Antibody Fv substitutions against a Candidatus Kaiserbacteria toxin

The target is a toxin from Candidatus Kaiserbacteria: MRWPFTGLRIEWSEEKNLKLIRARGVSFDDVVRAIEEDQFIDLIPHWDERKYSHQKAIVVLLNGYIHVVPCVVDKEKVFFKTIFPSRKIAQKYLSNS

The starting Fv, numbered sequentially along each chain: VH: QVQLQQSGPEVVKPGASVKMSCKASGYTFTDYYLHWVRQKPGQGLDWIGYINPADGMTDYDEKFKGKATLTSDTSTSTAYMELSSLRSEDTAVYYCARNIGPGQPFTGFEYWGQGTLVTVSS VL: DIVMTQSPDSLAVSLGERVTMNCKSSQSLKLNKKSKDYLAWYQQKPGQSPKLLIYWASTRASGVPDRFSGSGSGTDFTLTISSVQAEDVAVYYCQQYLYSFTFGGGTKLEIK

The two are predicted to dock like this:
Amino acid sequence: MRWPFTGLRIEWSEEKNLKLIRARGVSFDDVVRAIEEDQFIDLIPHWDERKYSHQKAIVVLLNGYIHVVPCVVDKEKVFFKTIFPSRKIAQKYLSNS
Amino acid sequence: QVQLQQSGPEVVKPGASVKMSCKASGYTFTDYYLHWVRQKPGQGLDWIGYINPADGMTDYDEKFKGKATLTSDTSTSTAYMELSSLRSEDTAVYYCARNIGPGQPFTGFEYWGQGTLVTVSS
Amino acid sequence: DIVMTQSPDSLAVSLGERVTMNCKSSQSLKLNKKSKDYLAWYQQKPGQSPKLLIYWASTRASGVPDRFSGSGSGTDFTLTISSVQAEDVAVYYCQQYLYSFTFGGGTKLEIK
């Protein structure tokens, strides 16, 4: 999957990043590395389209499993909100492969 | 030495709720996911759900959503499962189990508690 | 949903015999063609909780005797006990952990 937001800054809360490292063993830096290496899987609409219709989600393989990174995109930046493992998204990608 | 010590057996009436515990020792409680598994008498194993004690994140098998609630208390290294609206078919042994590796829950289950028997009887 | 089917339902063997038992999944247990197989084997002795034997289809868990081995890939998996001991009397379960946690129905092992 090619990253469609070249030229935009990638930002996140460093406080959240540290919590993710502690609690889930993943970081937003890992997501950036996957993007830079053309190794992220997909970019999809947010799963709660009623509440978050303007948000996207990055699908990426981290630490041996599918993770989802909700993000907000504007004209200047992509803001990463969190990272979580997702069996529902993994199931969709296994069904389509 | 890793141990998961579960609370004692429960006998309850239909419609009641029960809350059982799983006390962990011998490892860093917040580094691993805890899973819960049901085994009905003479039957196999059904996965219920997991909790990440580090941040309280949970996931449930669809048939246990609304039935089971998973929580944990890091100060006591104890995980809890509450089962609600119990019926006779919920009579089973309930196990807690710790996953193999850190970082994500999709691994096998390395250590198991001794099980908690819940009997639902009128 | 992934269905896990074990065979045989039960078997009885003499001490020292080689035993094989099978586990079949309705779908591949690989995340992609190069990934490991998301499969574990457990032993449950009478009156006891399950014990992990094998994970990633063929990796023996810590403290498990080397007479236990796992093999297979994709959808077809085998647990082998090279020389059965009296303490191996149990029900053996396979489990997929690819995008949920589904157990097979079990294979009961008895000694003649």

All structures and changes in binding described here are computed predictions, not measurements.

The first step pairs heavy-chain A54I and P102S. A54 rests against target A23, while P102 grazes target N63. What would you expect this to do to binding? Probably weaken it, the prediction says, so the start remains the working design. No reliable bound arrangement emerges. Isoleucine may crowd A23, but neither substitution is tested alone.

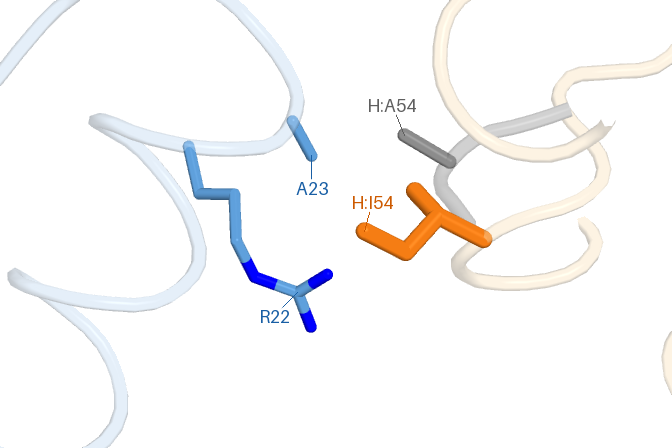
Heavy-chain A54I near target R22 and A23, with the old side chain gray, the new one orange and target residues blue. Throughout, dashed lines are the polar contacts of just the one model drawn; the description keeps to bonds found in a majority of the models.

Heavy-chain F106 lies against target Y65 and R87, and light-chain Y38 hydrogen-bonds to the backbone of target G64. Is F106W with Y38F a good or a bad idea for binding? A bad one: predicted binding drops, and the pair is discarded. The variant's placement is uncertain. Tryptophan's extra bulk or the loss of tyrosine's hydroxyl could be responsible.

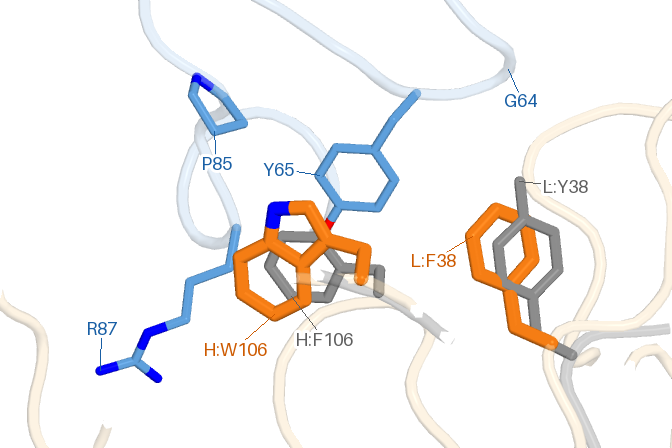
Heavy-chain F106W and light-chain Y38F with target G64, Y65, P85 and R87.

Assume heavy-chain D55W and F106M are introduced. D55 touches target A23 and forms a salt bridge with target R24, while F106 meets target Y65 and R87. Is binding predicted to drop? Yes, and the working design stands. The new contacts cannot be trusted, but the pair removes both a complementary charge and the ring at position 106, and either might matter.

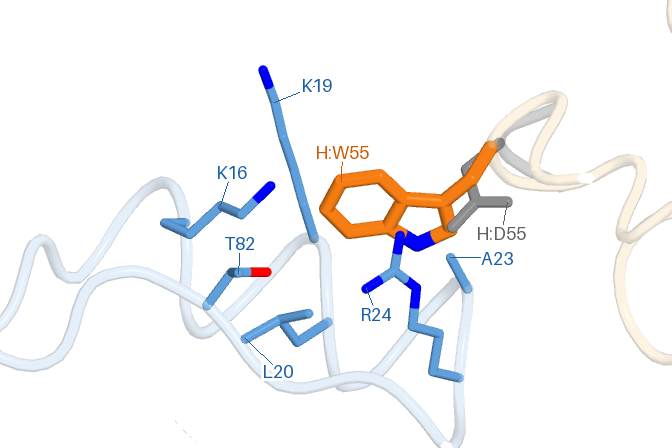
Heavy-chain D55W, overlaid on the earlier pose, near target K19, L20, A23 and R24.

The next step is heavy-chain P105I, at a proline that only brushes target P85. Relative to the working design, is this a tighter or a looser binder? It is predicted to be looser and is set aside. No dependable pose shows why. Proline restricts the backbone, so its value may lie in shaping the CDR-H3 loop.

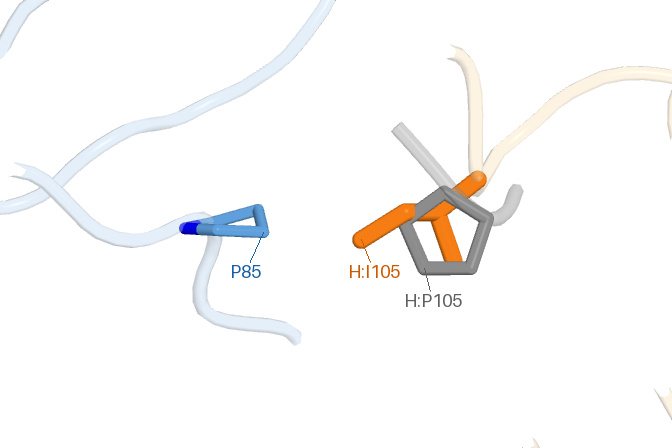
Heavy-chain P105I beside target P85.

Heavy-chain D55T replaces the aspartate that touches target A23 and pairs with target R24. What is the net effect on binding? A predicted loss, so D55 stays. The bound geometry is unresolved, but neutral threonine cannot keep the salt bridge, which suggests that aspartate's charge, shape or both suit this site.

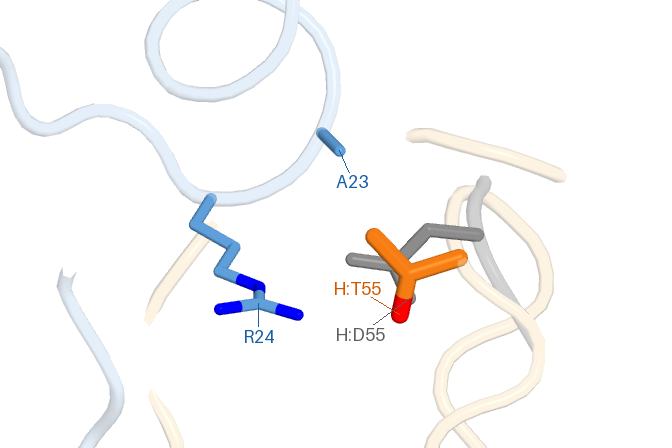
Heavy-chain D55T, overlaid on the earlier pose, with target A23 and R24.

Heavy-chain Y33 makes only glancing contact with target P85. What, if anything, would you expect Y33R to do to binding? The prediction is that it weakens it, and tyrosine is kept. With no convincing pose, contacts do not explain this. The ring may support the neighboring antibody loops.

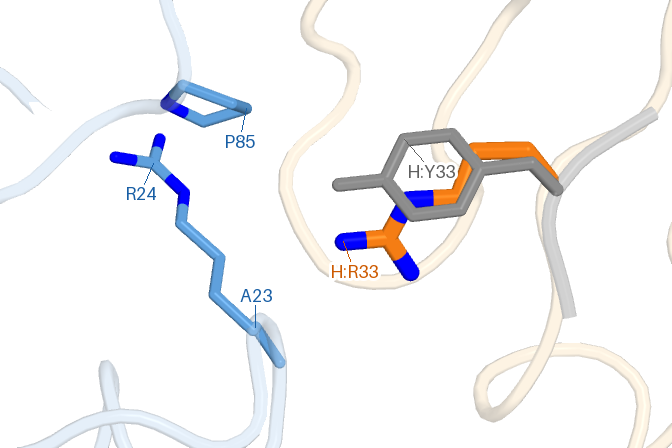
Heavy-chain Y33R, overlaid on the earlier pose, with target A23, R24 and P85.

Heavy-chain D59 forms a salt bridge with target R87, and light-chain Y99 lies along target R87, Q91 and L94. D59S with Y99E: good idea or bad? Bad, as computed binding falls, and neither is retained. The Fv cannot be placed reliably. Losing the charge pair could hurt, as could putting a carboxylate beside hydrophobic L94.

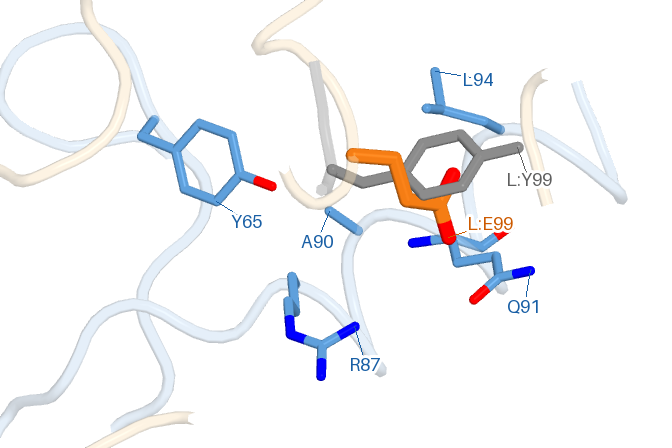
Light-chain Y99E, overlaid on the earlier pose, with target R87, A90, Q91 and L94.

Suppose light-chain L31I is made, at a leucine touching target Y65 and L94. Is binding predicted to drop? No, it is predicted to rise, and L31I enters the working design. Isoleucine keeps both contacts and adds target I66. It is similarly hydrophobic but branches closer to the backbone, a shape that seems to fit this patch better.

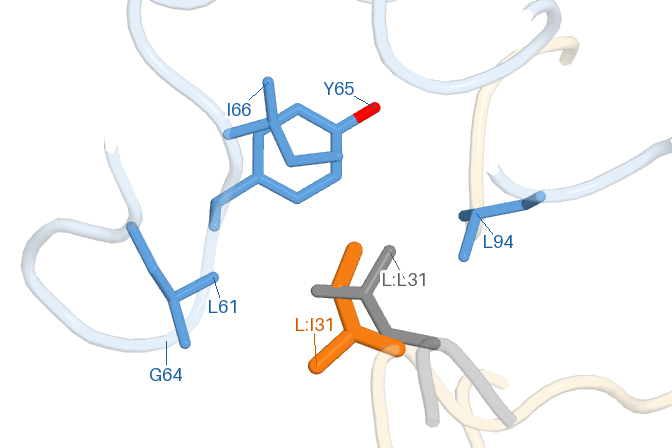
Light-chain L31I among target L61, Y65, I66 and L94.

Light-chain Y38 now leans on target Y65 as well as bonding to the backbone of target G64. Is the Y38D variant tighter or looser than the working design? Far looser, by prediction, so it is dropped. No trustworthy complex results. Aspartate is probably too short to reach G64, and it has no ring to set against Y65.

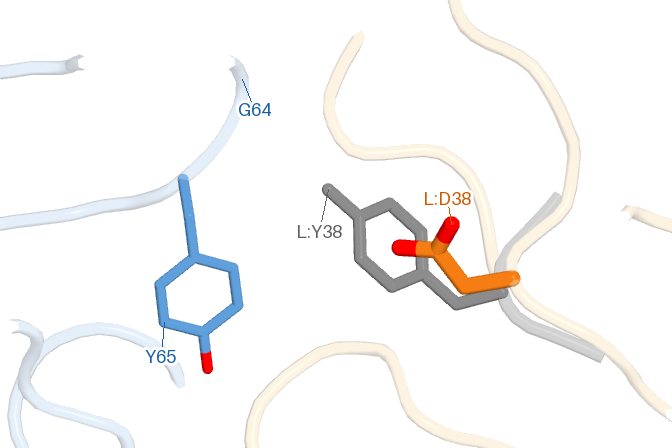
Light-chain Y38D, overlaid on the earlier pose, with target G64 and Y65.

Heavy-chain G103K puts a long side chain where glycine just skims target R24. What is the net effect on binding? A predicted gain, and G103K is carried forward with light-chain L31I. The lysine hydrogen-bonds to the backbone of target R22 and lies against target R24 and G25. Its reach probably helps, since exposed carbonyls near the end of a helix suit a positively charged donor.

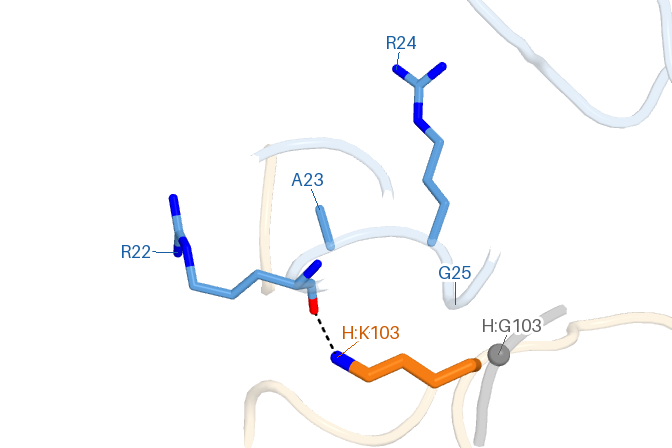
Heavy-chain G103K with target R22, A23, R24 and G25.

This step combines heavy-chain Y33L and light-chain S100N, whose original residues lightly touch target P85 and R87, respectively. What would you expect to happen to binding? It is predicted to weaken, leaving the working design unchanged. L33 has no lasting target contact, and N100 still only grazes R87. Heavy-chain P105 gains contact with target P85 and light-chain Q27 bonds to the backbone of target L94, but light-chain Y99 loses L94. That loss may outweigh the gains, though it cannot be assigned to either substitution.

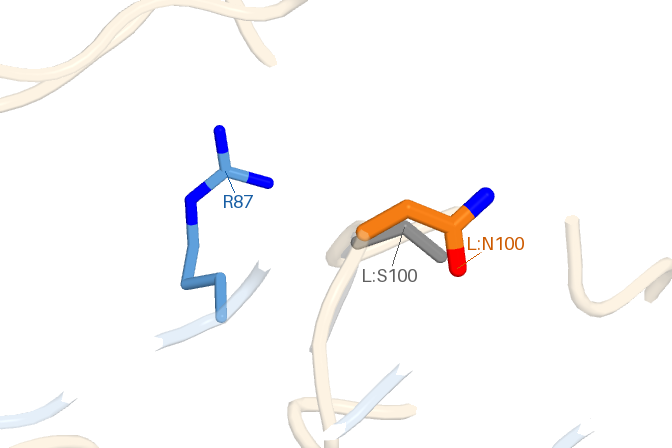
Light-chain S100N beside target R87.

Heavy-chain D55E lengthens the acid that touches target A23 and pairs with target R24. Good idea or bad for binding? Bad: predicted affinity falls, and aspartate remains. Glutamate keeps the salt bridge but leans on R24 instead of A23, while heavy-chain M57 loses contact with target P85. Taken with D55T, this suggests that the site needs both the charge and the shorter length.

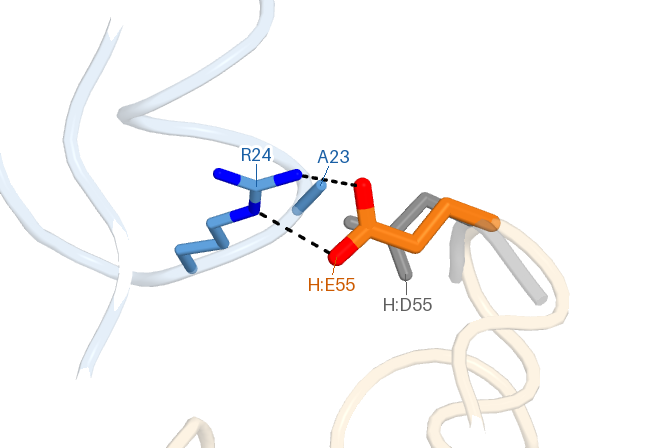
Heavy-chain D55E with target A23 and R24.

Assume heavy-chain A54W and D59Y are introduced, where alanine meets target A23 and aspartate pairs with target R87. Is binding predicted to drop? Yes, steeply, and both are rejected. No credible pose is found. Two large rings may overcrowd the interface, and tyrosine cannot form the salt bridge, but their separate costs are unknown.

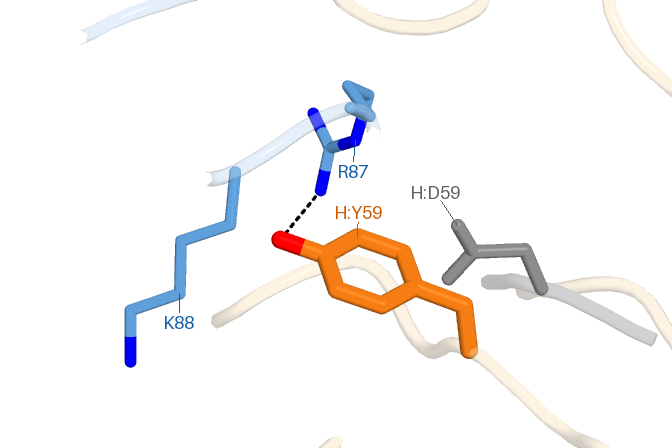
Heavy-chain D59Y near target R87 and K88.

Light-chain I31E and Y38L come together next. I31 now touches target Y65 and I66, while Y38 touches Y65 and bonds to the backbone of target G64. Is this variant tighter or looser than the working design? Much looser in the prediction, so it is not kept. E31 merely brushes target G64, Y65 and L94, and L38 holds no stable contact. Light-chain L98 also loses its backbone hydrogen bond to Y65, and heavy-chain D59 its packing against target R87. A charge in a hydrophobic patch and the missing tyrosine may both contribute.

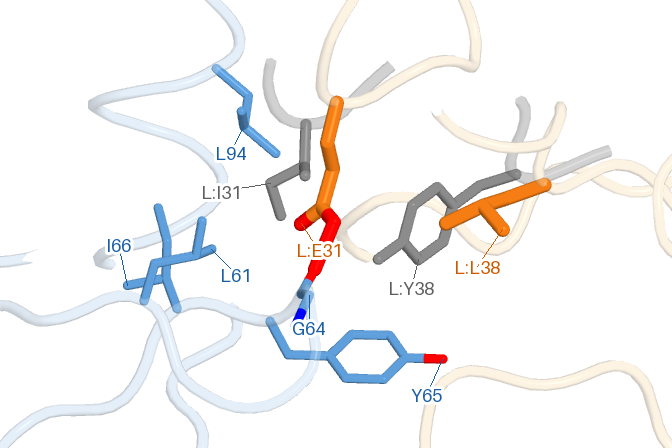
Light-chain I31E and Y38L with target G64, Y65, I66 and L94.

Light-chain Y38D is now tried with heavy-chain K103 present, the tyrosine still engaging target G64 and Y65. What is the net effect on binding? A predicted loss, so Y38 stays. Aspartate makes no persistent target contact. Light-chain I31 loses target I66, light-chain L98 its bond to target Y65, and light-chain Y99 its contact with target R87. New contacts from light-chain Q27 and Y99 to target L94 and S95, respectively, apparently do not compensate. The tyrosine may help position its neighbors.

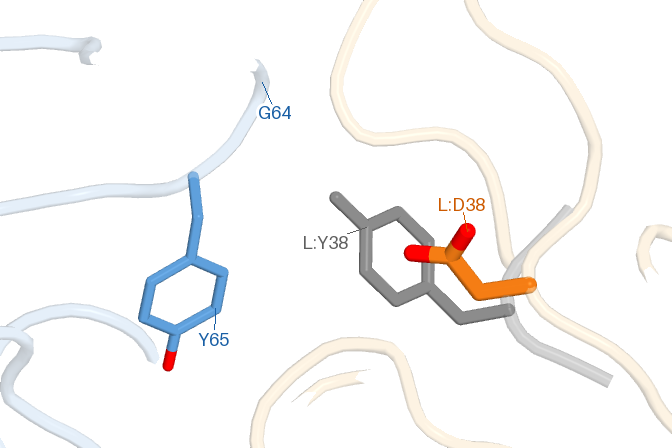
Light-chain Y38D with target G64 and Y65.

Consider heavy-chain G101V with light-chain L98Y. G101 has no consistent target contact, while L98 touches target L94 and bonds through its backbone to target Y65. What would you expect this to do to binding? Probably strengthen it, according to the prediction, and both join the working design. V101 still makes no regular contact, and Y98 keeps L94 but loses the hydrogen bond. Heavy-chain K103 adds contact with target A23 and a bond from its backbone to Y65, and heavy-chain Q104 bonds to the backbone of target N63. Meanwhile, heavy-chain F106 leaves target P85, and light-chain I31 leaves target Y65 and I66. The gain may come from CDR-H3 settling differently, but neither substitution can be credited alone.

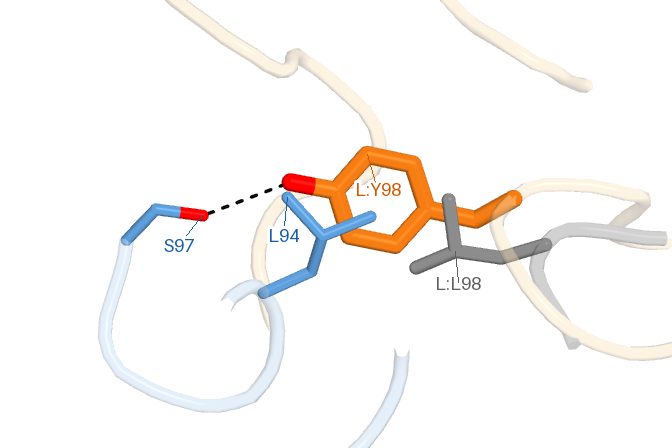
Light-chain L98Y with target L94 and S97.

The best design carries heavy-chain G101V and G103K with light-chain L31I and L98Y. It is predicted to bind far better than the start, with a confidently modelled interface.

Its sequence is: VH: QVQLQQSGPEVVKPGASVKMSCKASGYTFTDYYLHWVRQKPGQGLDWIGYINPADGMTDYDEKFKGKATLTSDTSTSTAYMELSSLRSEDTAVYYCARNIVPKQPFTGFEYWGQGTLVTVSS VL: DIVMTQSPDSLAVSLGERVTMNCKSSQSLKINKKSKDYLAWYQQKPGQSPKLLIYWASTRASGVPDRFSGSGSGTDFTLTISSVQAEDVAVYYCQQYYYSFTFGGGTKLEIK

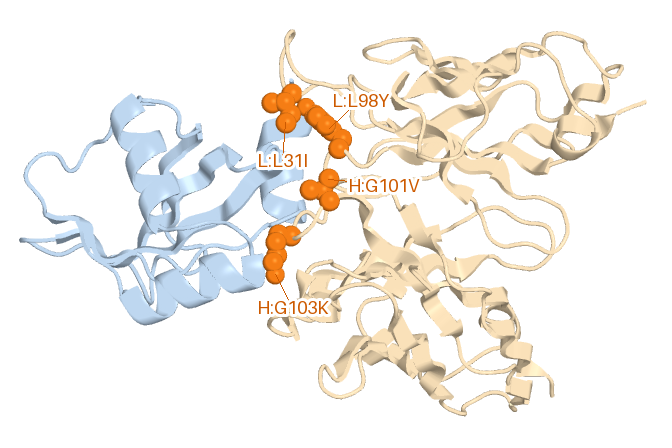
The whole final complex, with the target pale blue, the binder pale orange and side chains that differ from the start as orange spheres.

For this target, the predictions favor short acids at heavy-chain 55 and 59, facing target R24 and R87, although only position 55 is tested alone. They also favor a long hydrogen-bond donor at heavy-chain 103 to reach the backbone of target R22, tyrosine at light-chain 38 for the backbone of target G64, and hydrophobic isoleucine at light-chain 31, which ends up against target L61. Aromatic rings at heavy-chain 106 and light-chain 98 and 99 cover target Y65 and the helix from R87 to S95. Support for these rings, for small alanine at heavy-chain 54 and for valine at heavy-chain 101 comes only from paired substitutions.

The predictions argue against lengthening or neutralizing heavy-chain D55 and against an acid at light-chain 38. Less directly, they disfavor acids at light-chain 31 and 99 and bulk at heavy-chain 54 and 59. They also favor keeping heavy-chain Y33 and P105, since a residue that scarcely meets the target is not necessarily free to change.